# Redesigning a helical minibinder against a 4Fe-4S ferredoxin

The surface covered by the binder was a nonpolar patch of helix and loop residues, bordered by charged side chains and exposed backbone. It belongs to the delta subunit of a 4Fe-4S ferredoxin iron-sulfur binding domain protein. Nothing here was measured: all structures and outcomes are computed predictions.

Target sequence: MEKVKLSVERCKGCYLCIEACKKDAISLSDYTNKKGFVTIKVDEEKCIQCGACYTMCPDLVFEIL

Starting binder, 87 residues: SMFMEFVDLHVKMFERMFGPKVRPHKKKMKKRLSKILKKHVKNPGFSEDDLANDIKSAMKKFGIEADEDDMERIMIVHTRTAKMLQQ

The two are predicted to dock like this:
Amino acid sequence: MEKVKLSVERCKGCYLCIEACKKDAISLSDYTNKKGFVTIKVDEEKCIQCGACYTMCPDLVFEIL
Amino acid sequence: SMFMEFVDLHVKMFERMFGPKVRPHKKKMKKRLSKILKKHVKNPGFSEDDLANDIKSAMKKFGIEADEDDMERIMIVHTRTAKMLQQ
């Protein structure tokens, strides 16, 4: 079941989401978006849908489902 | 505390966006942002405009000028943080 929807093309590479995630579920992905930023991925097994990443992302990458 | 963890993340956000202008003022900025967030978290009916005005005033105090895009990004994070901490 999908826990988090990612709009990775919005990412500008600040990576505050990685620091905000208490479960260490967020890491760099192997995808560089069209703007030139290495994006992030979420480990669905570790994610608890707490919303810290959503809260801290200035570029609206995260939607908690 | 969760509150102070988010304040620290906000200071990091400003540092990443504005770099050298933030570094000399990190302690003072942390204190100011803490006061602003406490004020609005205590008020369940807080105005996003009042929050924005408080943030803009703090930025002026530290010599930080943000264009419209940067300001919008800053306010997304501060508004979401305030609402989340009220829960």

The binder's first and fourth helices lay across the target's Leu16, Ala20, Thr55, Met56 and Pro58. Replaced residues below always belong to the binder; take care with Lys12, which began in both chains.

## Arg73Phe/Ile76Ser/Val77Thr

In helix 4, Arg73 paired with target Asp59 and lay against Pro58, Ile76 touched Leu60, and Val77 covered Met56 and Pro58. With these replacements, the binder was predicted to bind far less avidly. No reliable complex emerged, plausibly because a salt bridge disappeared while two nonpolar contacts turned polar.

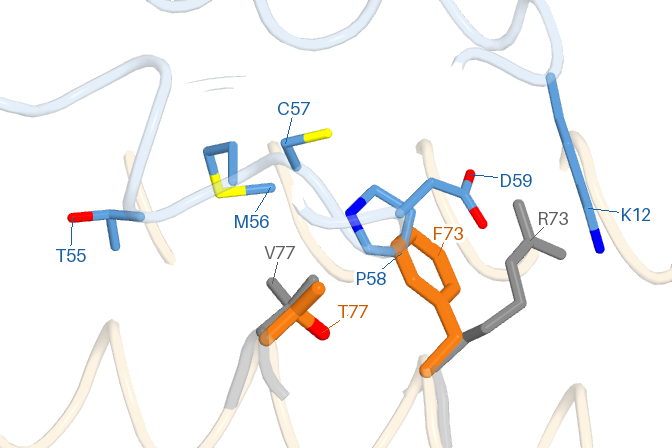
Arg73Phe and Val77Thr overlaid on the earlier pose near target Met56, Pro58 and Asp59, with old side chains gray, new ones orange and target residues blue. The close-ups each come from a single predicted structure, whose polar contacts are dashed; the text follows the consensus of the predictions, so the two can differ.

## Asp69Phe/Arg73Met/Arg80Ala

Asp69 and Arg73 formed salt bridges with target Lys12 and Asp59, respectively, while Arg80 hydrogen-bonded to Tyr54. Compared with the best design so far, this variant produced much looser predicted binding. Its placement was uncertain, and none of the new side chains could have supplied those polar interactions.

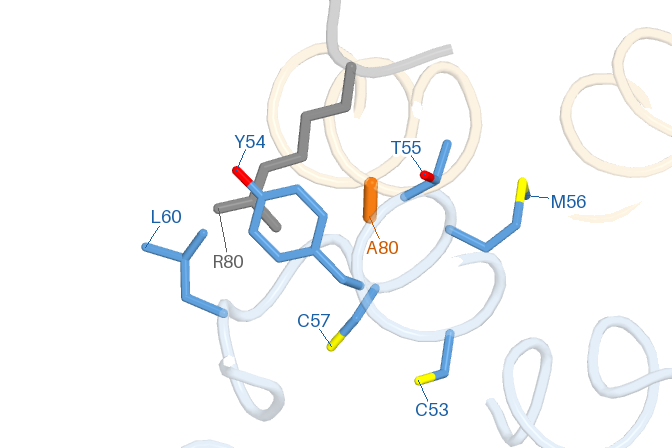
Arg80Ala overlaid on the earlier pose beside target Tyr54 and Thr55.

## Glu5Leu/Phe6Tyr/Arg80Pro

Glu5 grazed target Lys22, Phe6 covered Ala52, Thr55 and Met56, and Arg80 held Tyr54. This variant was expected to bind far less tightly. It found no dependable orientation. Proline would remove arginine's hydrogen bonds and could distort helix 4, though its effect was not isolated.

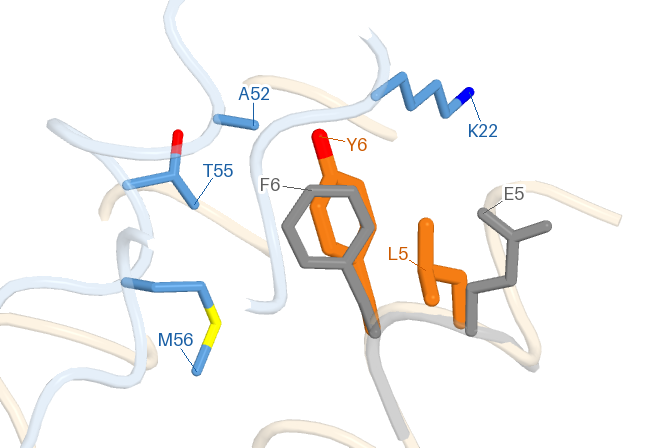
Phe6Tyr and Glu5Leu overlaid on the earlier pose near target Lys22, Ala52 and Met56.

## Phe6Lys/Leu9Met/Arg73Gln

Phe6 and Leu9 shared target Met56, with Leu9 also reaching Glu19 and Ala20; Arg73 paired with Asp59. When these replacements were modeled, the complex was greatly destabilized. The new contacts were unresolved, but putting lysine on a nonpolar patch while neutralizing Arg73 could be costly.

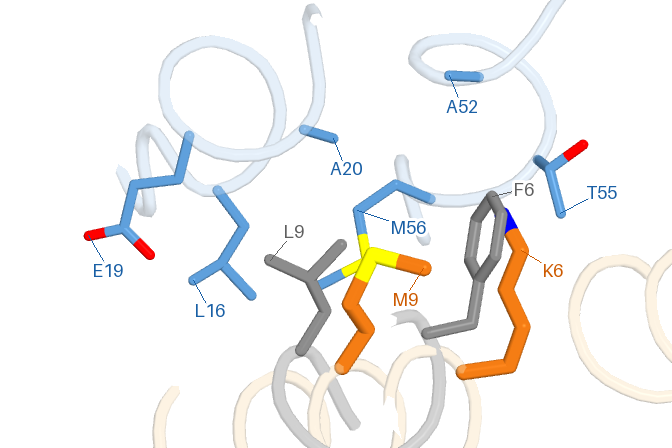
Leu9Met and Phe6Lys near target Ala20, Ala52 and Met56.

## Glu5Leu/Leu9Tyr/Val77Gln

Glu5 sat at the rim by target Lys22, while Leu9 and Val77 met Met56 from different helices. Predicted binding was severely impaired, with no trustworthy docking arrangement. Larger, more polar side chains may have fitted poorly around Met56.

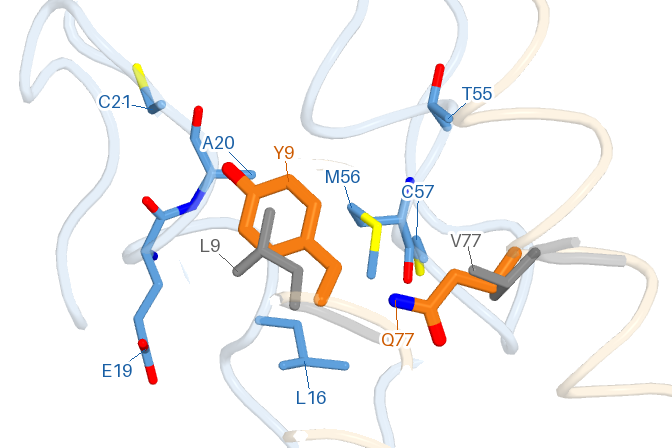
Leu9Tyr and Val77Gln overlaid on the earlier pose around target Ala20 and Met56.

## Leu9Phe/Arg73Asn/Ile76Leu

Leu9 nestled against target Glu19, Ala20 and Met56, Arg73 reached Asp59, and Ile76 met Leu60. The resulting binder was computed to bind much less avidly. The model could not place it securely. Positions 9 and 76 stayed hydrophobic, so altered shape or the loss of arginine's charge may have mattered.

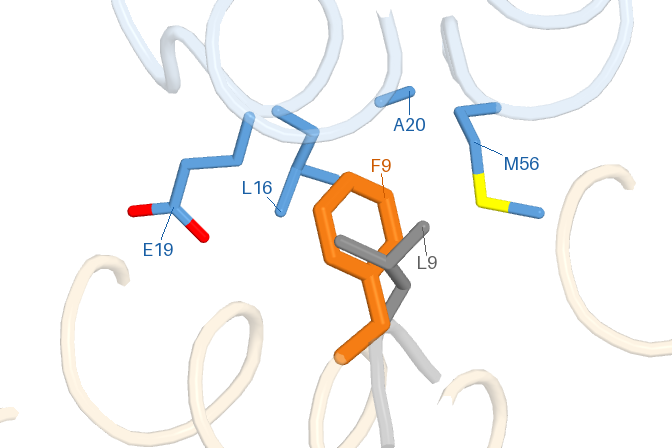
Leu9Phe beside target Glu19, Ala20 and Met56.

## Glu5Pro/His10Tyr/Ile76Ser

Glu5 brushed target Lys22, His10 rested on Met56, and Ile76 on Leu60. Together, the replacements produced far looser predicted binding and no settled complex. Proline might have disturbed helix 1, and serine would offer Leu60 little nonpolar surface.

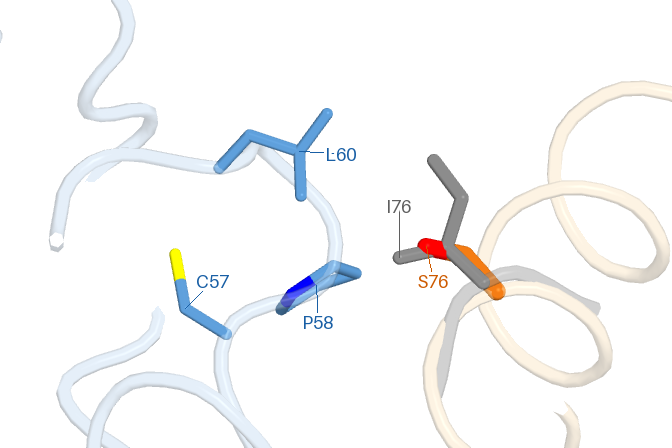
Ile76Ser near target Pro58 and Leu60.

## Glu5Leu/Asp69Gln/Arg73Glu

Glu5 lay near target Lys22, while Asp69 and Arg73 complemented the charges of target Lys12 and Asp59. This combination was predicted to bind much less tightly.

Leu5 now leaned on target Lys22, but Gln69 only skimmed Lys12, and Glu73, still against Pro58, brought negative charge beside Asp59. Binder Ile76 also lost Leu60. The missing salt bridges and new repulsion probably outweighed the gains, which included binder Arg80 bonding to the Cys57 backbone.

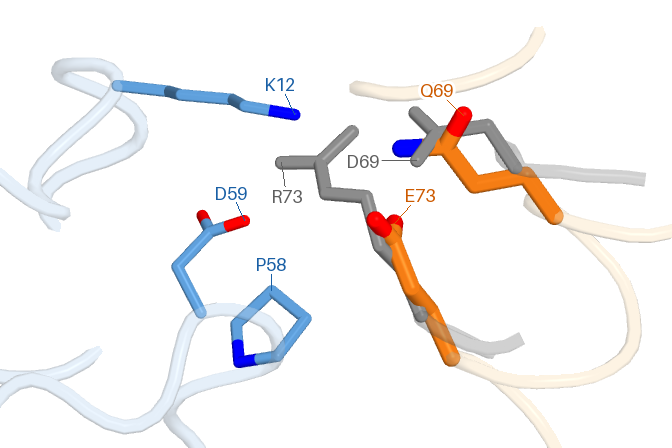
Arg73Glu and Asp69Gln facing target Lys12, Pro58 and Asp59.

## Phe6Met/His10Ser/Met84Leu

Phe6 spanned target Ala52, Thr55 and Met56, His10 touched Met56, and Met84 just reached Thr55. The modeled complex was essentially unaffected, and the replacements were not kept.

Met6 retained only target Met56, Ser10 and Leu84 made glancing contacts, and binder Met13 gained Pro58. Neither original ring appeared indispensable, perhaps because methionine preserved some nonpolar cover.

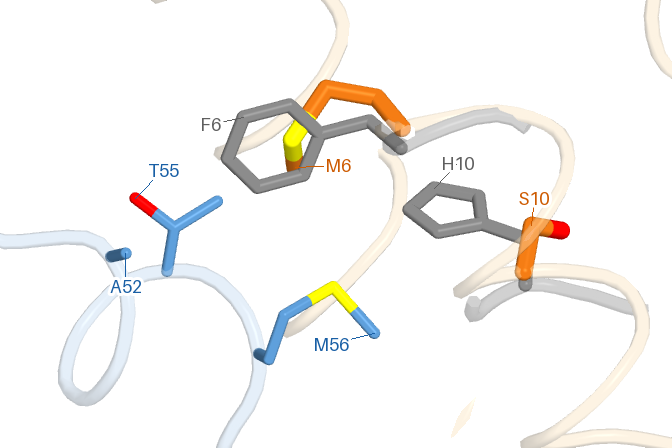
Phe6Met and His10Ser near target Ala52, Thr55 and Met56.

## Leu9Asn/Arg73Glu/Ile76Thr

Leu9 contacted target Ala20 and Met56, Arg73 paired with Asp59, and Ile76 touched Leu60. Predicted binding was heavily impaired, and the geometry remained uncertain. Making two hydrophobic positions polar while reversing a charge probably removed several supports at once.

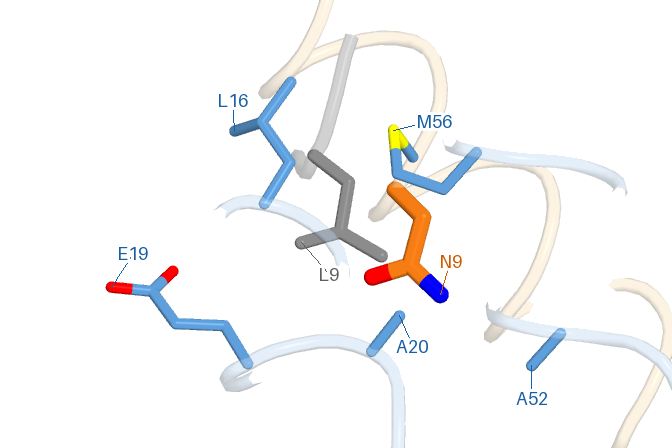
Leu9Asn near target Glu19, Ala20 and Met56.

## Lys12Leu/His40Tyr/Ile55Leu

Binder Lys12 lay along target Glu19 and formed a salt bridge with it. His40 and Ile55, in helices 2 and 3, had no lasting target contacts. With these replacements, the binder was predicted to bind more avidly, and it became the best design so far.

Leu12 gave up the salt bridge but touched both Leu16 and Glu19 of the target. Binder Arg16 left Leu16 and gained a hydrogen bond to the Tyr15 backbone. Leucine may suit this spot because it extends the nonpolar cover while Arg16 still pairs with Glu19. Tyr40 and Leu55 stayed off the interface, although indirect contributions remain possible.

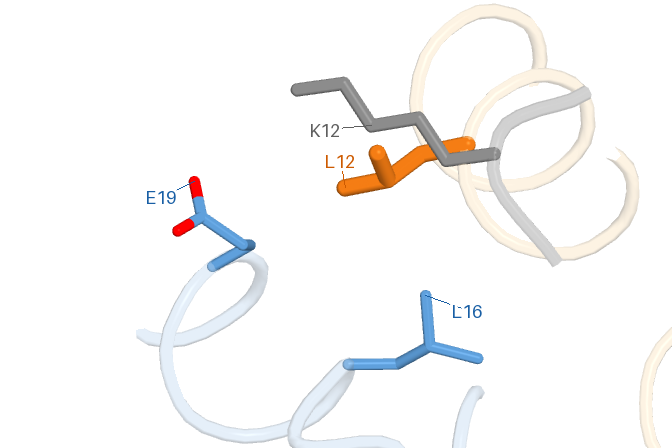
Lys12Leu beside target Leu16 and Glu19.

## Glu5Gln/Phe6Lys/Arg80Thr

In the updated design, Glu5 formed a salt bridge with target Lys22, Phe6 covered Ala52, Thr55 and Met56, and Arg80 bonded to Tyr54. This variant produced much looser predicted binding, without a credible pose. Lysine again confronted a nonpolar patch, and threonine probably lacked arginine's reach.

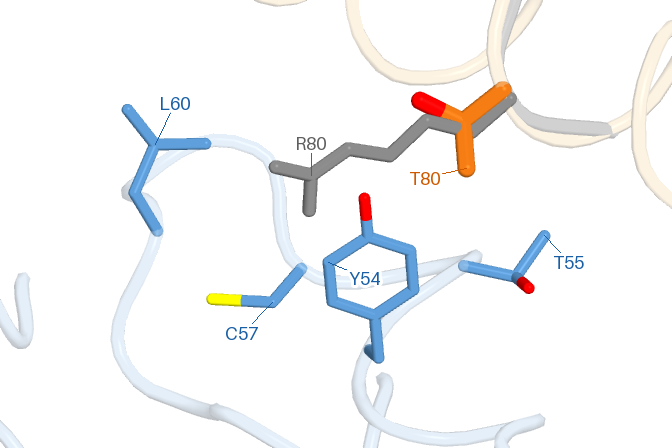
Arg80Thr overlaid on the earlier pose near target Tyr54 and Thr55.

## Asp8Asn/Phe14Tyr/Ser34Lys

Asp8 and Phe14 in helix 1 and Ser34 in helix 2 had no persistent target partners. This variant was predicted to bind more tightly than the best design so far, and it was carried forward.

The new residues also stayed clear of the target, so contacts did not explain the gain. An effect on the binder's own fold or overall charge is conceivable.

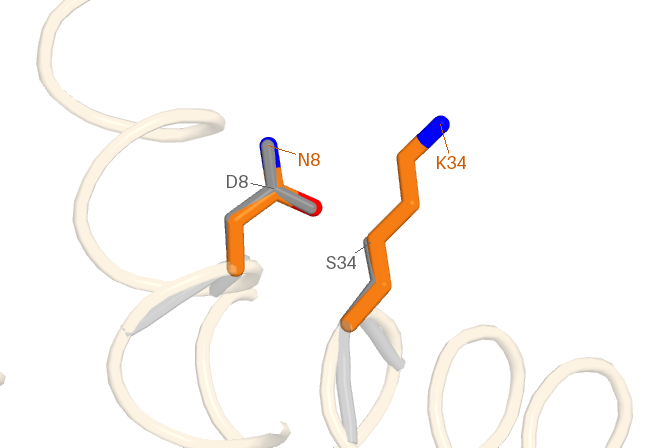
Asp8Asn and Ser34Lys, with no target residue close enough to be drawn.

## Leu9Trp/Ile76Phe/Val77Ile

Leu9 touched target Glu19, Ala20 and Met56, Ile76 now touched both Pro58 and Leu60, and Val77 covered Met56 and Pro58. With all three enlarged, the modeled complex was strongly destabilized.

Trp9 traded target Glu19 for Lys22, Phe76 lost Pro58, and Ile77 kept valine's partners. Elsewhere, binder Phe6 lost Ala52, Met84 lost Thr55, and Asp69 lost its salt bridge. The added bulk probably shifted the helices out of their close fit.

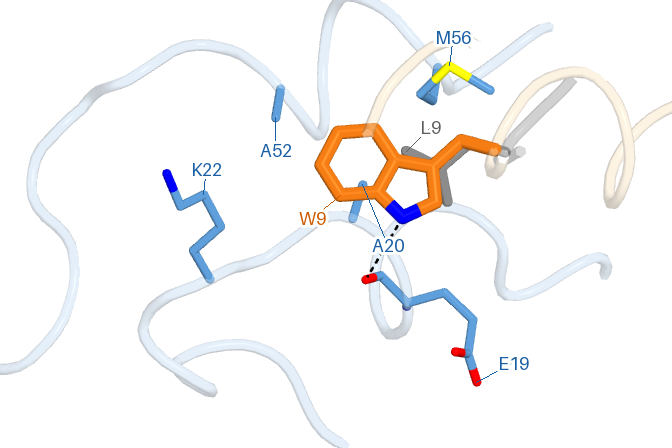
Leu9Trp among target Glu19, Ala20, Lys22 and Met56.

## Glu5Arg/Phe6Asn/Arg73Leu

Glu5 rested against target Lys22, Phe6 against the Met56 patch, and Arg73 paired with Asp59. Predicted binding was sharply impaired, with no convincing placement. Arg5 could repel Lys22, Asn6 would offer little hydrophobic cover, and Leu73 could not form a salt bridge.

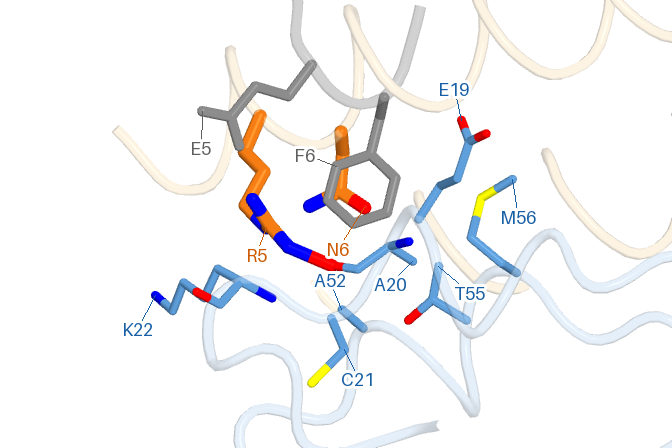
Glu5Arg and Phe6Asn near target Lys22, Ala52 and Met56.

## Met13Leu/Arg73Lys/Arg80Trp

Met13 touched target Leu16, while the arginines engaged Asp59 and Tyr54. This binder was expected to bind far less avidly. Its position on the target was unresolved. Tryptophan would struggle to reproduce Arg80's hydrogen bonds, though the milder-looking replacements could also have contributed.

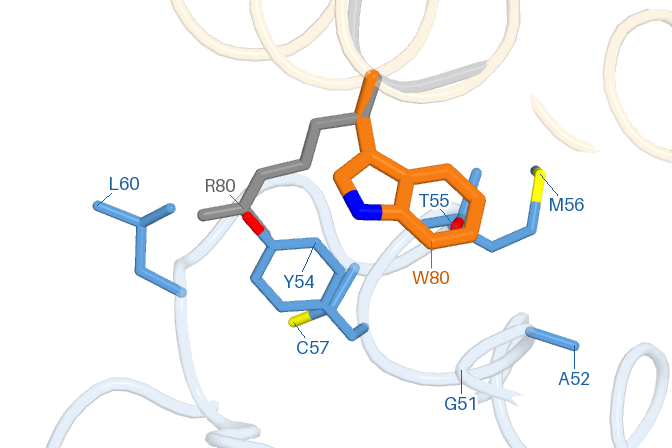
Arg80Trp overlaid on the earlier pose near target Tyr54, Thr55 and Leu60.

## Met13Ser/Arg73Lys/Arg80Lys

Met13 met target Leu16, Arg73 paired with Asp59, and Arg80 bonded to both the backbone and side chain of Tyr54. The replacements produced much looser predicted binding.

Ser13 still touched target Leu16, but Lys73 lost Asp59 while remaining near the like-charged target Lys12. Lys80 bonded to the Tyr54 and Cys57 backbones but lost the Tyr54 side-chain bond. Binder Asp69 lost its salt bridge, Ile76 lost Leu60, and Arg16 lost Tyr15. Positive charge alone seemed insufficient, perhaps because arginine's longer, forked side chain mattered.

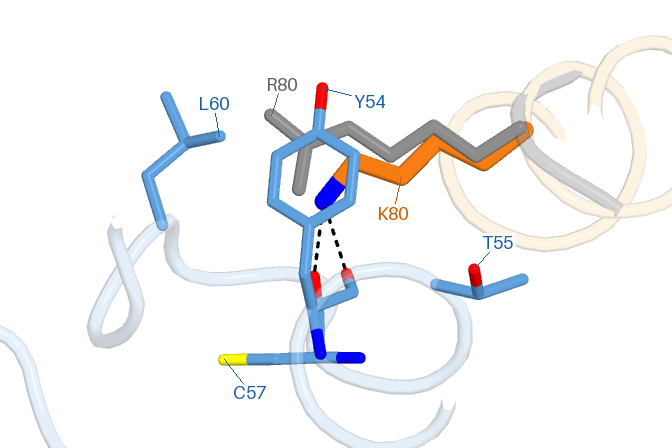
Arg80Lys beside target Tyr54, Thr55 and Cys57.

## The final design and what this target wants

The best design overall combined Lys12Leu/His40Tyr/Ile55Leu with Asp8Asn/Phe14Tyr/Ser34Lys. It had a confidently modeled interface and was predicted to bind far better than the start.

Final sequence: SMFMEFVNLHVLMYERMFGPKVRPHKKKMKKRLKKILKKYVKNPGFSEDDLANDLKSAMKKFGIEADEDDMERIMIVHTRTAKMLQQ

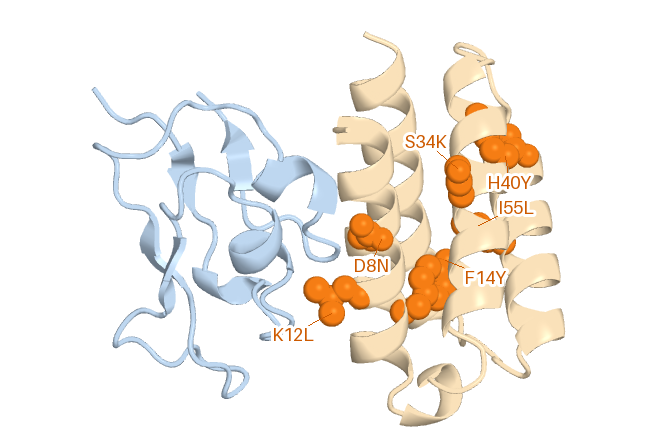
The final complex, with the target pale blue, the binder pale orange and side chains differing from the start shown as orange spheres.

The predictions favor a closely fitted nonpolar center. Binder Phe6, Leu9 and Val77 surrounded target Met56, Leu12 and Met13 covered Leu16, and Ile76 met Pro58 and Leu60. Position 6 accepted methionine in a variant that also carried Ser10 and Leu84, whereas every variant altering positions 9, 76 or 77 fared much worse.

Around that center, the predictions favor specific polar partners: binder Arg16 for target Glu19 and the Cys14 and Tyr15 backbone, Asp69 for target Lys12, Arg73 for Asp59, and Arg80 for Tyr54. Arg16 was never varied, and no replacement was tested alone, so these assignments remain inferences.

The modeled results argue against polar or oversized side chains in the center, proline in the contacting helices, negative charge facing target Asp59, and assuming that lysine can stand in for arginine at binder positions 73 and 80.